Interviewer: The target is an EthD domain-containing protein from Fonsecaea: MVVRYYICLKKREDVTLEYFYHYYEHVHGKMFLDEVPEAKENLIKYEQHHLKESRKAREMAVAAGRKITCDYDAMSVMTVATMDNLLKIMTSKPMLEKVLPDNDVYVGSMETFIVDESDKKTLFSSQ

The starting antibody Fv, numbered sequentially along each chain, is: VH: QVQLQQSGAELARPGASVKLSCKASGYTLTNIVINWVKQRTGQGLEWIGEIYLRNLVSYYNEKFKGKATLTADKSSSTAYMQLSSLTSEDSAVYFCTRGDIFTKDSLEPFAYWGQGTLVTVSA VL: QAVVTQESALTTSPGETVTLTCRSSTGAITTDNVVNWVQEKPDHLFTGLIGGISNRIPGVPARFSGSLIGDKAALTITGAQTEDEAIYFCALLHDGNWVFGGGTKLTVL

A model of the two together, with the target as the first chain:
């Protein structure tokens, strides 16, 4: 079973949404993959969700009377085989000294959580 | 005051490489992004790519991948663009630009312009 | 692939108000987009005018303003002056690329 690290971001108030996505993907994300050798050694997958179409979907659900309480600008997921693999990335020197401080340029707030998929219970699955 | 000083004109043969420079000076040199722009005679403008001096990350217009290589020397606030495998299509004036990087300045990458560098490729 | 379209030429007179527009082939330009306006005068003299959609670059005369009009970005010159005769480019950030319009030649007679 894999471990997933979820990173939920709100942009800085003074940064436009279009530039936030540009920087996150093409500057910050590129730097992470280029400067953190532990990333390519330990990641199974790294995905960024630029929640632009998701915001439209959220608005439709709210208009239909549903409460959707979280309102992030982006969500990314790091998939690794084990928690030890994730820790190698998270505590690496380039991550701490270059990648994490770079968030100050474009990120207003960040929330993170971890899911170990051994906790998963599947109650329904369609083909 | 923000100023961008570009290197002098280049005359090159097909197949050669040239390296252009762009020195930034002024009050605020943190979070500098340098863009490169191509203008052929009687033509519009084409964006080549960007380089961030804070972390030396570069990002390219797909059209210019393999043609242009962006580098920088953070200590001298100088950005460089190398053009490789030159053809007559590369004959143009090349500009560097800089946005003033504050909270809004990521939105203004074309605020300040260098004087341009003429590159002429002839057989 | 995005195409950014501008008027090829406009003529105005000193003291008049003129508006240049910038349209994207990919859809409406909104406050989520980033648009810059740039002026070119003879001998490749480029000057940034507007960043974001409406942020005037320091030192740019107050007669220059940026806005959205309908689904387009707009550059308005309120009280045009003879020295405003130039070529004006807009640039739009789309899919990680900056795309320039073809430029508008403004003549002030």
């Amino acid at each position: 079973m894999v471990v997933r690290y979820y990173i939920c971001l709100k942009k800085r108030e003074d940064v436009t949404l279009e530039y936030f996505y540009h920087y996150y993907e093409h500057v910050h994300g590129k730097m992470f993959l280029d400067e953190v050798p532990e990333a390519k050694e330990n990641l199974i997958k790294y995905e960024q969700h630029h929640l632009k179409e998701s915001r439209k979907a959220r608005e439709m659900a709210v208009a239909a009377g549903r409460k959707i309480t979280c309102d992030y600008d982006a969500m990314s997921v790091m998939t690794v085989a084990t928690m030890d693999n994730l820790l190698k990335i998270m505590t690496s020197k380039p991550m701490l000294e270059k990648v994490l401080p770079d968030n100050d340029v474009y990120v207003g707030s960040m929330e993170t959580f971890i899911v170990d998929e051994s906790d998963k219970k599947t109650l329904f699955s369609s083909q | 005051q923000v100023q961008l000083q570009q290197s002098g004109a280049e005359l090159a043969r097909p197949g050669a490489s040239v390296k252009l420079s762009c020195k930034a000076s002024g009050y605020t040199l943190t979070n500098i992004v340098i863009n490169w722009v191509k203008q052929r005679t009687g033509q519009g403008l084409e964006w080549i790519g960007e380089i961030y001096l804070r972390n030396l990350v570069s990002y390219y217009n797909e059209k210019f991948k393999g043609k242009a290589t962006l580098t920088a020397d953070k200590s001298s606030s100088t950005a460089y663009m190398q053009l490789s495998s030159l053809t007559s299509e590369d004959s143009a004036v090349y500009f560097c630009t800089r946005g003033d990087i504050f909270t809004k300045d990521s939105l203004e990458p074309f605020a300040y312009w260098g004087q341009g560098t003429l590159v002429t490729v002839s057989a | 692939q995005a195409v950014v379209t501008q008027e090829s030429a406009l003529t105005t007179s000193p003291g008049e108000t003129v508006t240049l527009t910038c349209r994207s082939s990919t859809g409406a330009i909104t406050t989520d987009n980033v648009v810059n306006w740039v002026q070119e005068k003879p001998d490749h003299l480029f000057t940034g005018l507007i960043g974001g959609i409406s942020n005037r670059i320091p030192g740019v005369p107050a007669r220059f303003s940026g806005s959205l009009i309908g689904d387009k970005a707009a550059l308005t010159i309120t009280g045009a002056q003879t020295e405003d005769e130039a070529i004006y480019f807009c640039a739009l950030l789309h899919d990680g690329n900056w795309v320039f319009g073809g430029g508008t030649k403004l003549t002030v007679l």

Designer: Every structure and outcome here is a computed prediction about the interface, not a measurement.

Interviewer: The first round pairs VH Y52T with VL D95T. Tyr52 hydrogen-bonds to target Tyr19 and rests against Tyr23 and Val27, while Asp95 grazes target Glu18. Which way do these mutations push binding?

Designer: Sharply downward, by prediction, with no reliable pose. Threonine probably cannot span the surface that tyrosine covers.

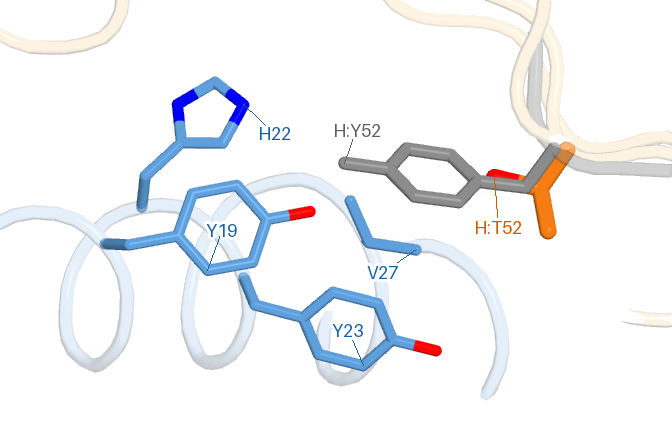
VH Y52T overlaid near target Tyr19, His22, Tyr23 and Val27, with old side chains gray, new ones orange and target residues blue. Here and below, any dashes link polar atoms that lie close in one sampled model; only those that persist from model to model count as bonds in the text.

Interviewer: VH Ser106 touches target Tyr19, and VL Val34 touches target Thr16. Do S106E and V34F weaken binding?

Designer: Yes, severely, in the model. The placement becomes uncertain, perhaps because both larger side chains crowd the target.

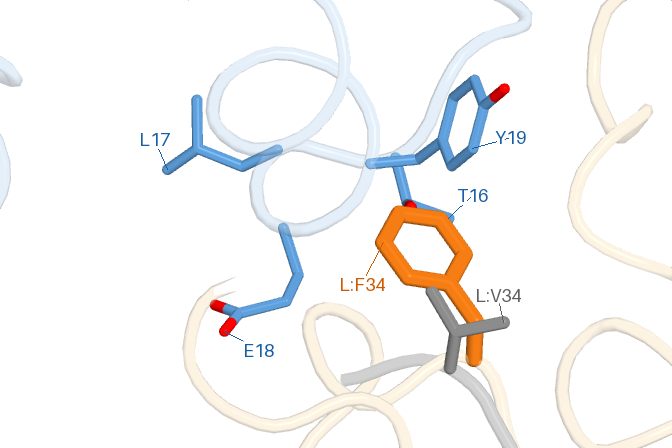
VL V34F overlaid near target Thr16 through Tyr19.

Interviewer: VH Val57 sits against target Val27, Lys30 and Met31, and VL Gly96 brushes target His22 and His26. Suppose we introduce V57F and G96A?

Designer: Binding would probably weaken greatly. No dependable pose emerges; either site may lack room for extra bulk.

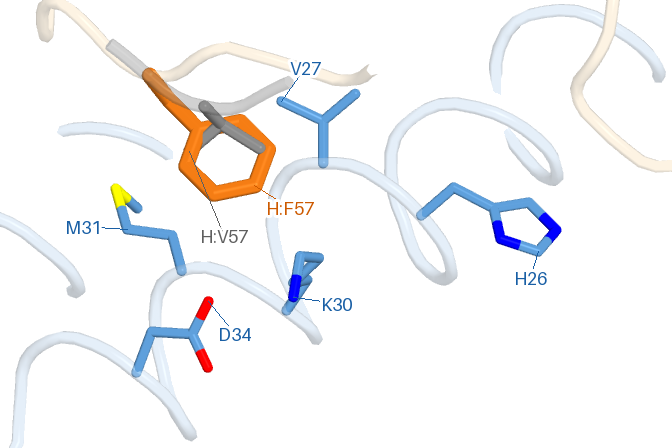
VH V57F near target Val27, Lys30 and Met31.

Interviewer: VH Arg54 leans on target Val105, and VL Thr31 skims target Thr16. Where do R54I and T31R send binding?

Designer: Far down, the model says, leaving the docking unresolved. Isoleucine removes a positive charge near target Asp102, which may matter.

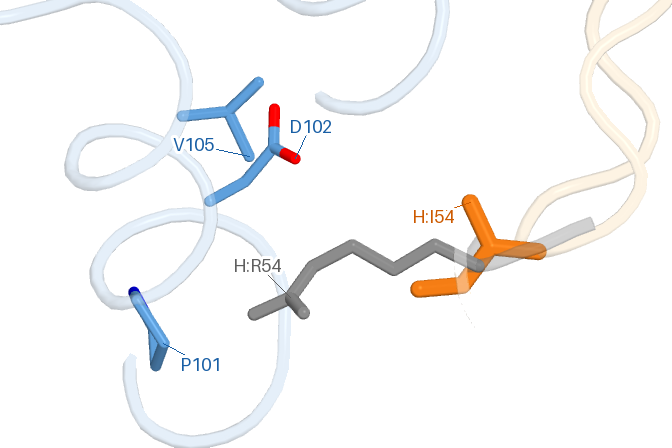
VH R54I near target Pro101, Asp102 and Val105.

Interviewer: VL Leu93 meets target Glu18, Tyr19 and His22, and VL Asp95 grazes that glutamate. Do L93I and D95S hurt?

Designer: Yes, predicted binding falls, and the pose is doubtful. Isoleucine branches nearer the backbone and may fit less well.

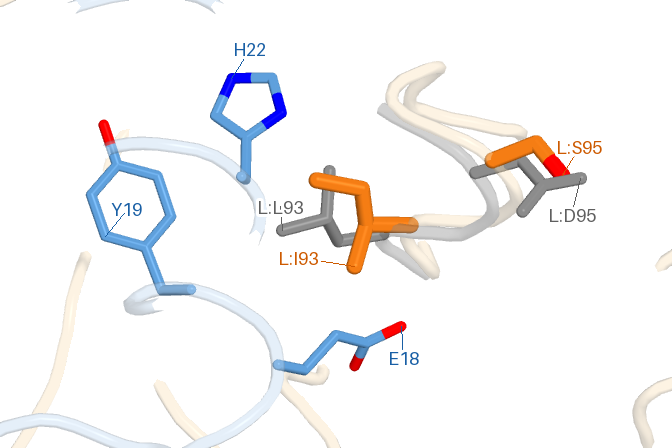
VL L93I and D95S near target Glu18, Tyr19 and His22.

Interviewer: VH Glu50 hydrogen-bonds to target His22, and VH Ser58 just reaches target Lys30. What would E50L and S58D do?

Designer: They would likely weaken binding badly. There is no trustworthy pose to inspect, but leucine cannot make that hydrogen bond.

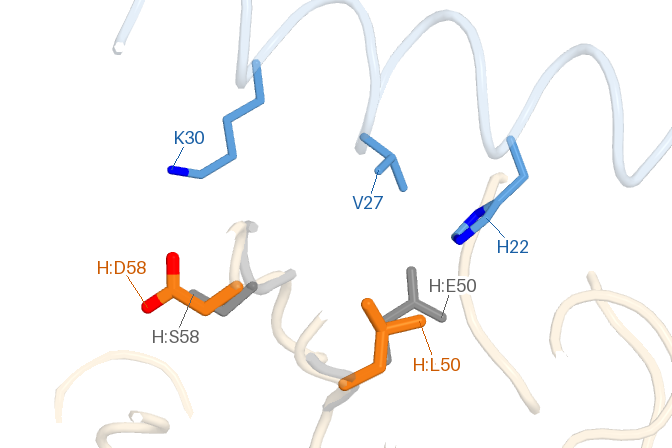
VH E50L and S58D overlaid near target His22, Val27 and Lys30.

Interviewer: Back to VH Arg54, against target Val105, and VL Thr31, skimming target Thr16. Which way with R54M and T31W?

Designer: Steeply downward in the prediction, with no settled placement. Lost charge or tryptophan's bulk could be responsible.

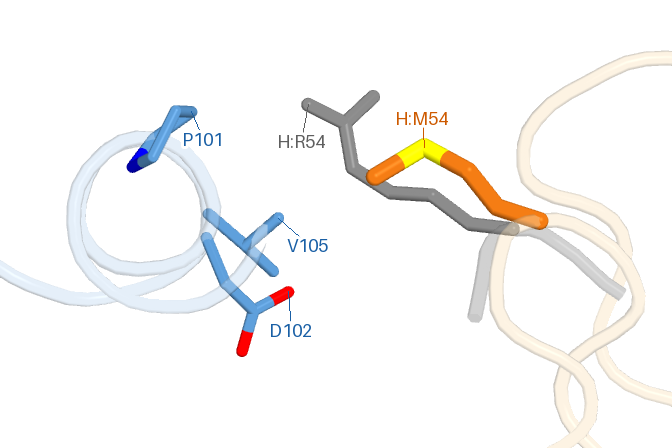
VH R54M overlaid near target Pro101, Asp102 and Val105.

Interviewer: VH Val57 contacts target Val27, Lys30 and Met31, and VH Tyr59 lies against target His22 and His26. Do V57I and Y59V weaken binding?

Designer: No, they strengthen predicted binding, and this becomes the running best. Ile57 keeps the same partners, Val59 keeps only His26, and VH Leu107 gains target Tyr19. Isoleucine may fill the greasy patch better, or removing the ring may let the helix settle.

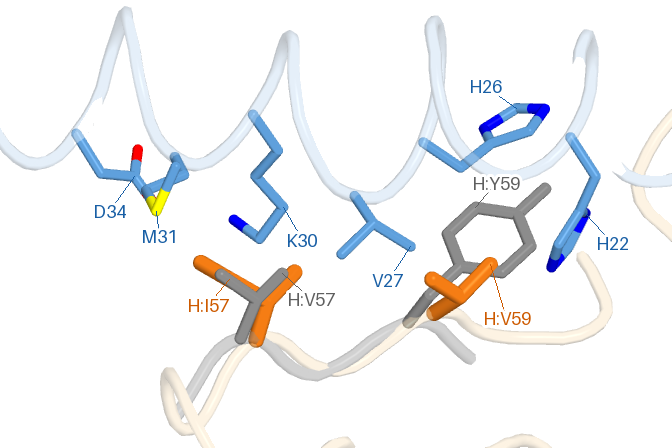
VH V57I and Y59V near target His22, His26, Val27, Lys30 and Met31.

Interviewer: VL Asn33 lightly touches target Thr16 and Glu18, and VL Trp98 has no lasting contact. Suppose we add N33S and W98F?

Designer: Binding would likely improve, so both join the running best. Ser33 keeps those faint contacts, Phe98 brushes target His22, and VL Val34 shifts from target Thr16 to Glu18. Smaller side chains may ease the fit, though the contacts explain little.

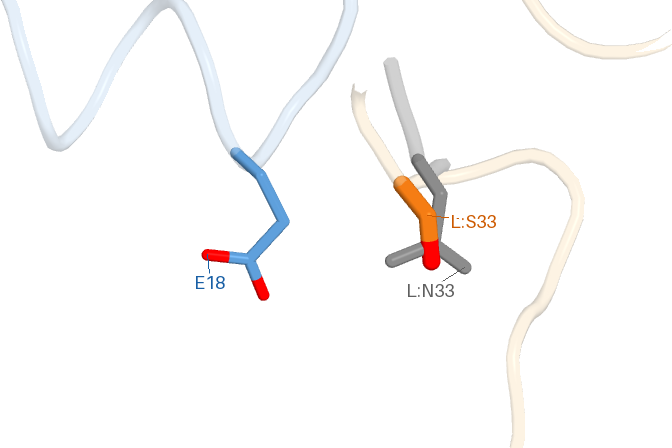
VL N33S near target Glu18.

Interviewer: VL Asp32 now touches target Leu17 and makes a backbone hydrogen bond with Glu18. VL Val34 rests on target Glu18 and Tyr19. Where do D32Y and V34N take binding?

Designer: Downward, as modelled. Tyr32 keeps both contacts and adds target Arg55, while Asn34 trades its packing for a hydrogen bond to target Thr16. That polar contact may not repay the lost nonpolar fit.

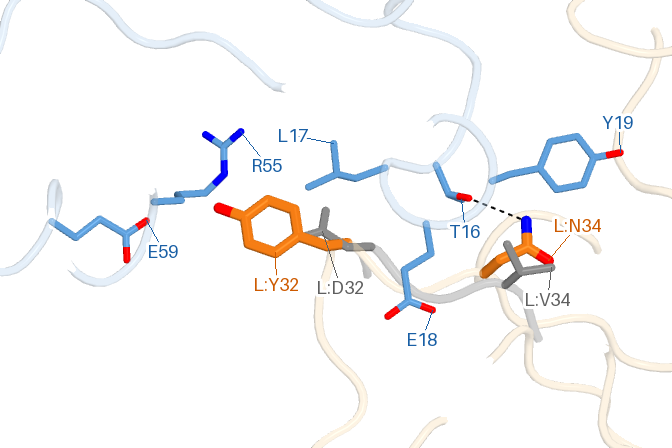
VL D32Y and V34N near target Thr16 through Tyr19 and Arg55.

Interviewer: VH Arg54 now forms a salt bridge with target Asp102 besides touching Val105, and VL Gly96 brushes target His22 and His26. Do R54M and G96R weaken binding?

Designer: Yes, the predicted loss is large. Met54 contacts target Tyr23 and Val105, and Arg96 lies along His26, but the salt bridge is gone. Added packing seems a poor substitute.

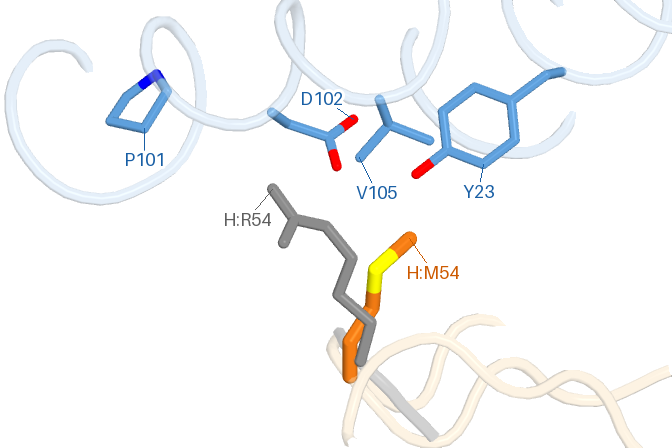
VH R54M near target Tyr23, Asp102 and Val105.

Interviewer: VH Lys104 grazes target Asp14, and VL Val34 sits on target Glu18 and Tyr19. What would happen with K104Y and V34I?

Designer: Binding would probably drop steeply, and the pose becomes unreliable. Lysine's charge may help near the aspartate, or position 34 may suit only valine's shape.

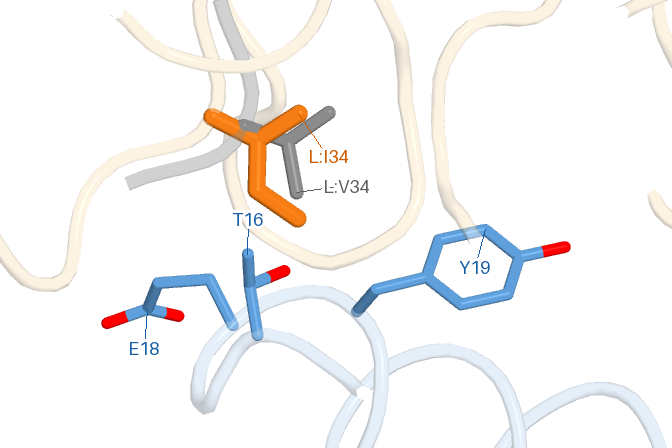
VL V34I overlaid near target Thr16, Glu18 and Tyr19.

Interviewer: VH Arg54 holds target Asp102 and Val105, and VL Leu93 touches target Tyr19 and His22. In which direction do R54H and L93F push?

Designer: Strongly downward, by prediction. His54 hydrogen-bonds to target Tyr23 and Asp102, and Phe93 meets target Glu18 and His22. However, VH Phe102 loses target Arg12 and Tyr23, and VL Asp32 loses its backbone bond. The rings may displace their neighbors.

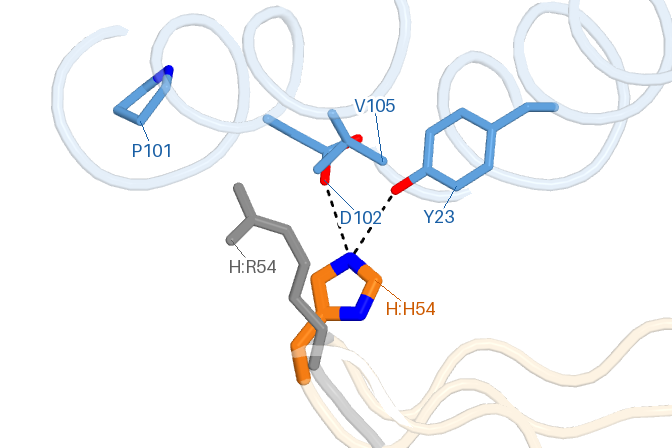
VH R54H near target Tyr23, Asp102 and Val105.

Interviewer: VH Phe102 makes a backbone hydrogen bond to target Arg12 and lies against Tyr23 and Val105, while VH Arg54 bridges to target Asp102. Do R54K and F102R cost binding?

Designer: Yes, heavily, in the model. Lys54 only grazes target Val105, Arg102 only grazes target Arg12, and VH Glu50 loses its packing against target His22. Lysine keeps the charge but not the bridge, and arginine probably suits this hydrophobic patch poorly.

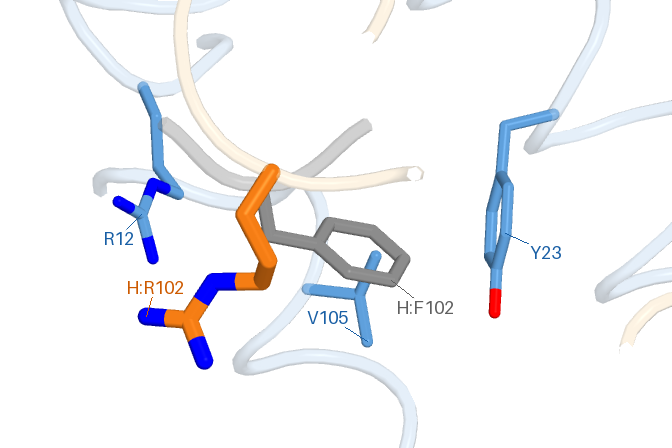
VH F102R near target Arg12, Tyr23 and Val105.

Interviewer: VH Ile57 covers target Val27, Lys30 and Met31, and VH Ile101 touches target Tyr19. Suppose we make I57P and I101P?

Designer: Binding would likely be much weaker, with no convincing pose. Proline restricts the backbone and could distort either loop.

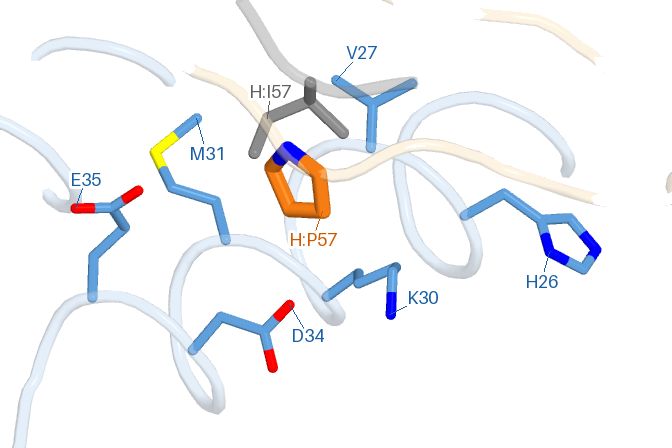
VH I57P near target Val27, Lys30 and Met31.

Interviewer: Neither VH Thr28 nor VH Leu107 has a consistent target contact in the running best. Which way do T28S and L107G move binding?

Designer: Upward, the model says, making a new running best. Neither new residue holds the target, but VH Ser106 gains a hydrogen bond to the backbone of target Thr16. Glycine may free the loop to position that serine, although its effect is not isolated.

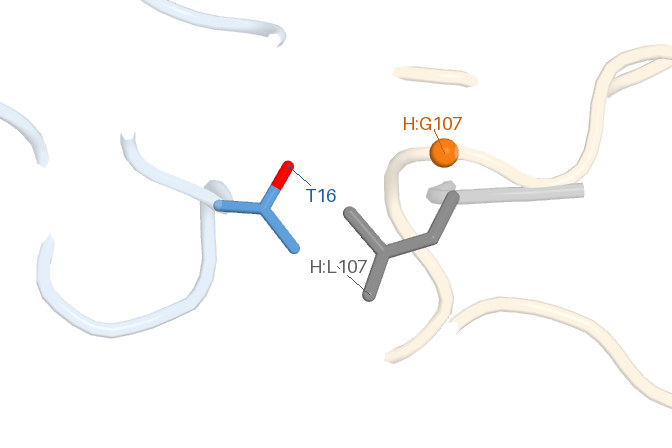
VH L107G near target Thr16.

Interviewer: VH Ile57 contacts target Val27, Lys30 and Met31, and VL Asp95 now skims target His26. Do I57V and D95Q weaken binding?

Designer: No, predicted binding looks about the same, and the running best stands. Val57 loses target Lys30, Gln95 still skims His26, and VH Ser106 loses its bond to target Thr16. This hints that Y59V mattered more than V57I earlier, though neither appears alone.

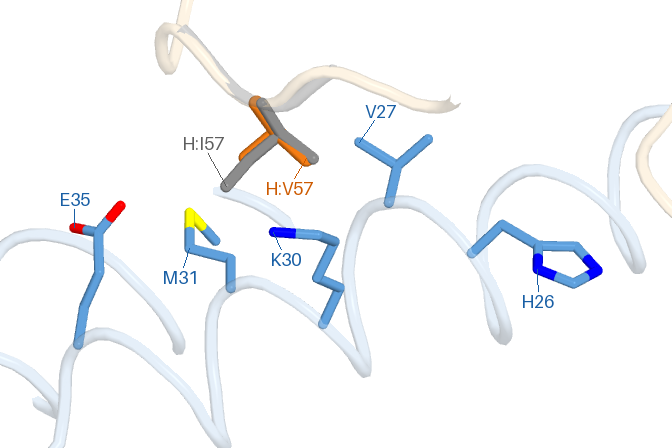
VH I57V near target Val27, Lys30 and Met31.

Interviewer: Which design is best overall?

Designer: The one carrying VH T28S, V57I, Y59V and L107G with VL N33S and W98F. It has a confidently modelled interface and is predicted to bind far better than the start: VH: QVQLQQSGAELARPGASVKLSCKASGYSLTNIVINWVKQRTGQGLEWIGEIYLRNLISVYNEKFKGKATLTADKSSSTAYMQLSSLTSEDSAVYFCTRGDIFTKDSGEPFAYWGQGTLVTVSA VL: QAVVTQESALTTSPGETVTLTCRSSTGAITTDSVVNWVQEKPDHLFTGLIGGISNRIPGVPARFSGSLIGDKAALTITGAQTEDEAIYFCALLHDGNFVFGGGTKLTVL

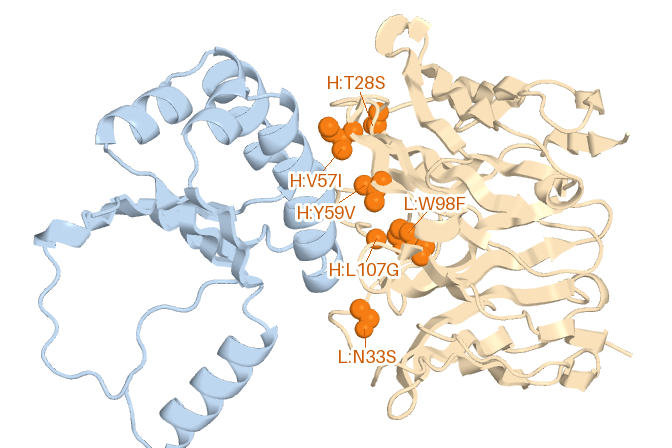
The final complex, with the target pale blue, the binder pale orange and changed side chains as orange spheres.

Interviewer: What does this target want from a binder?

Designer: The predictions favor aromatic rings at VH Tyr52 and Phe102, covering target Tyr19 and Tyr23, and two charged anchors: VH Glu50 for target His22 and VH Arg54 for target Asp102. They favor compact aliphatic side chains at VH 57, 59 and 101, against target Val27, His26 and Tyr19 respectively, and at VL Val34 and Leu93, around target Tyr19. VH Ser106 supplies a small polar group for the target backbone at Asp14 and Thr16, while VL Asp32 bonds to target Glu18 through its backbone.

They disfavor replacing those rings or anchors, adding bulk at close contacts and putting proline in the binding loops, whereas trimming peripheral side chains can help. Since the mutations come in pairs, each single-position preference remains an inference.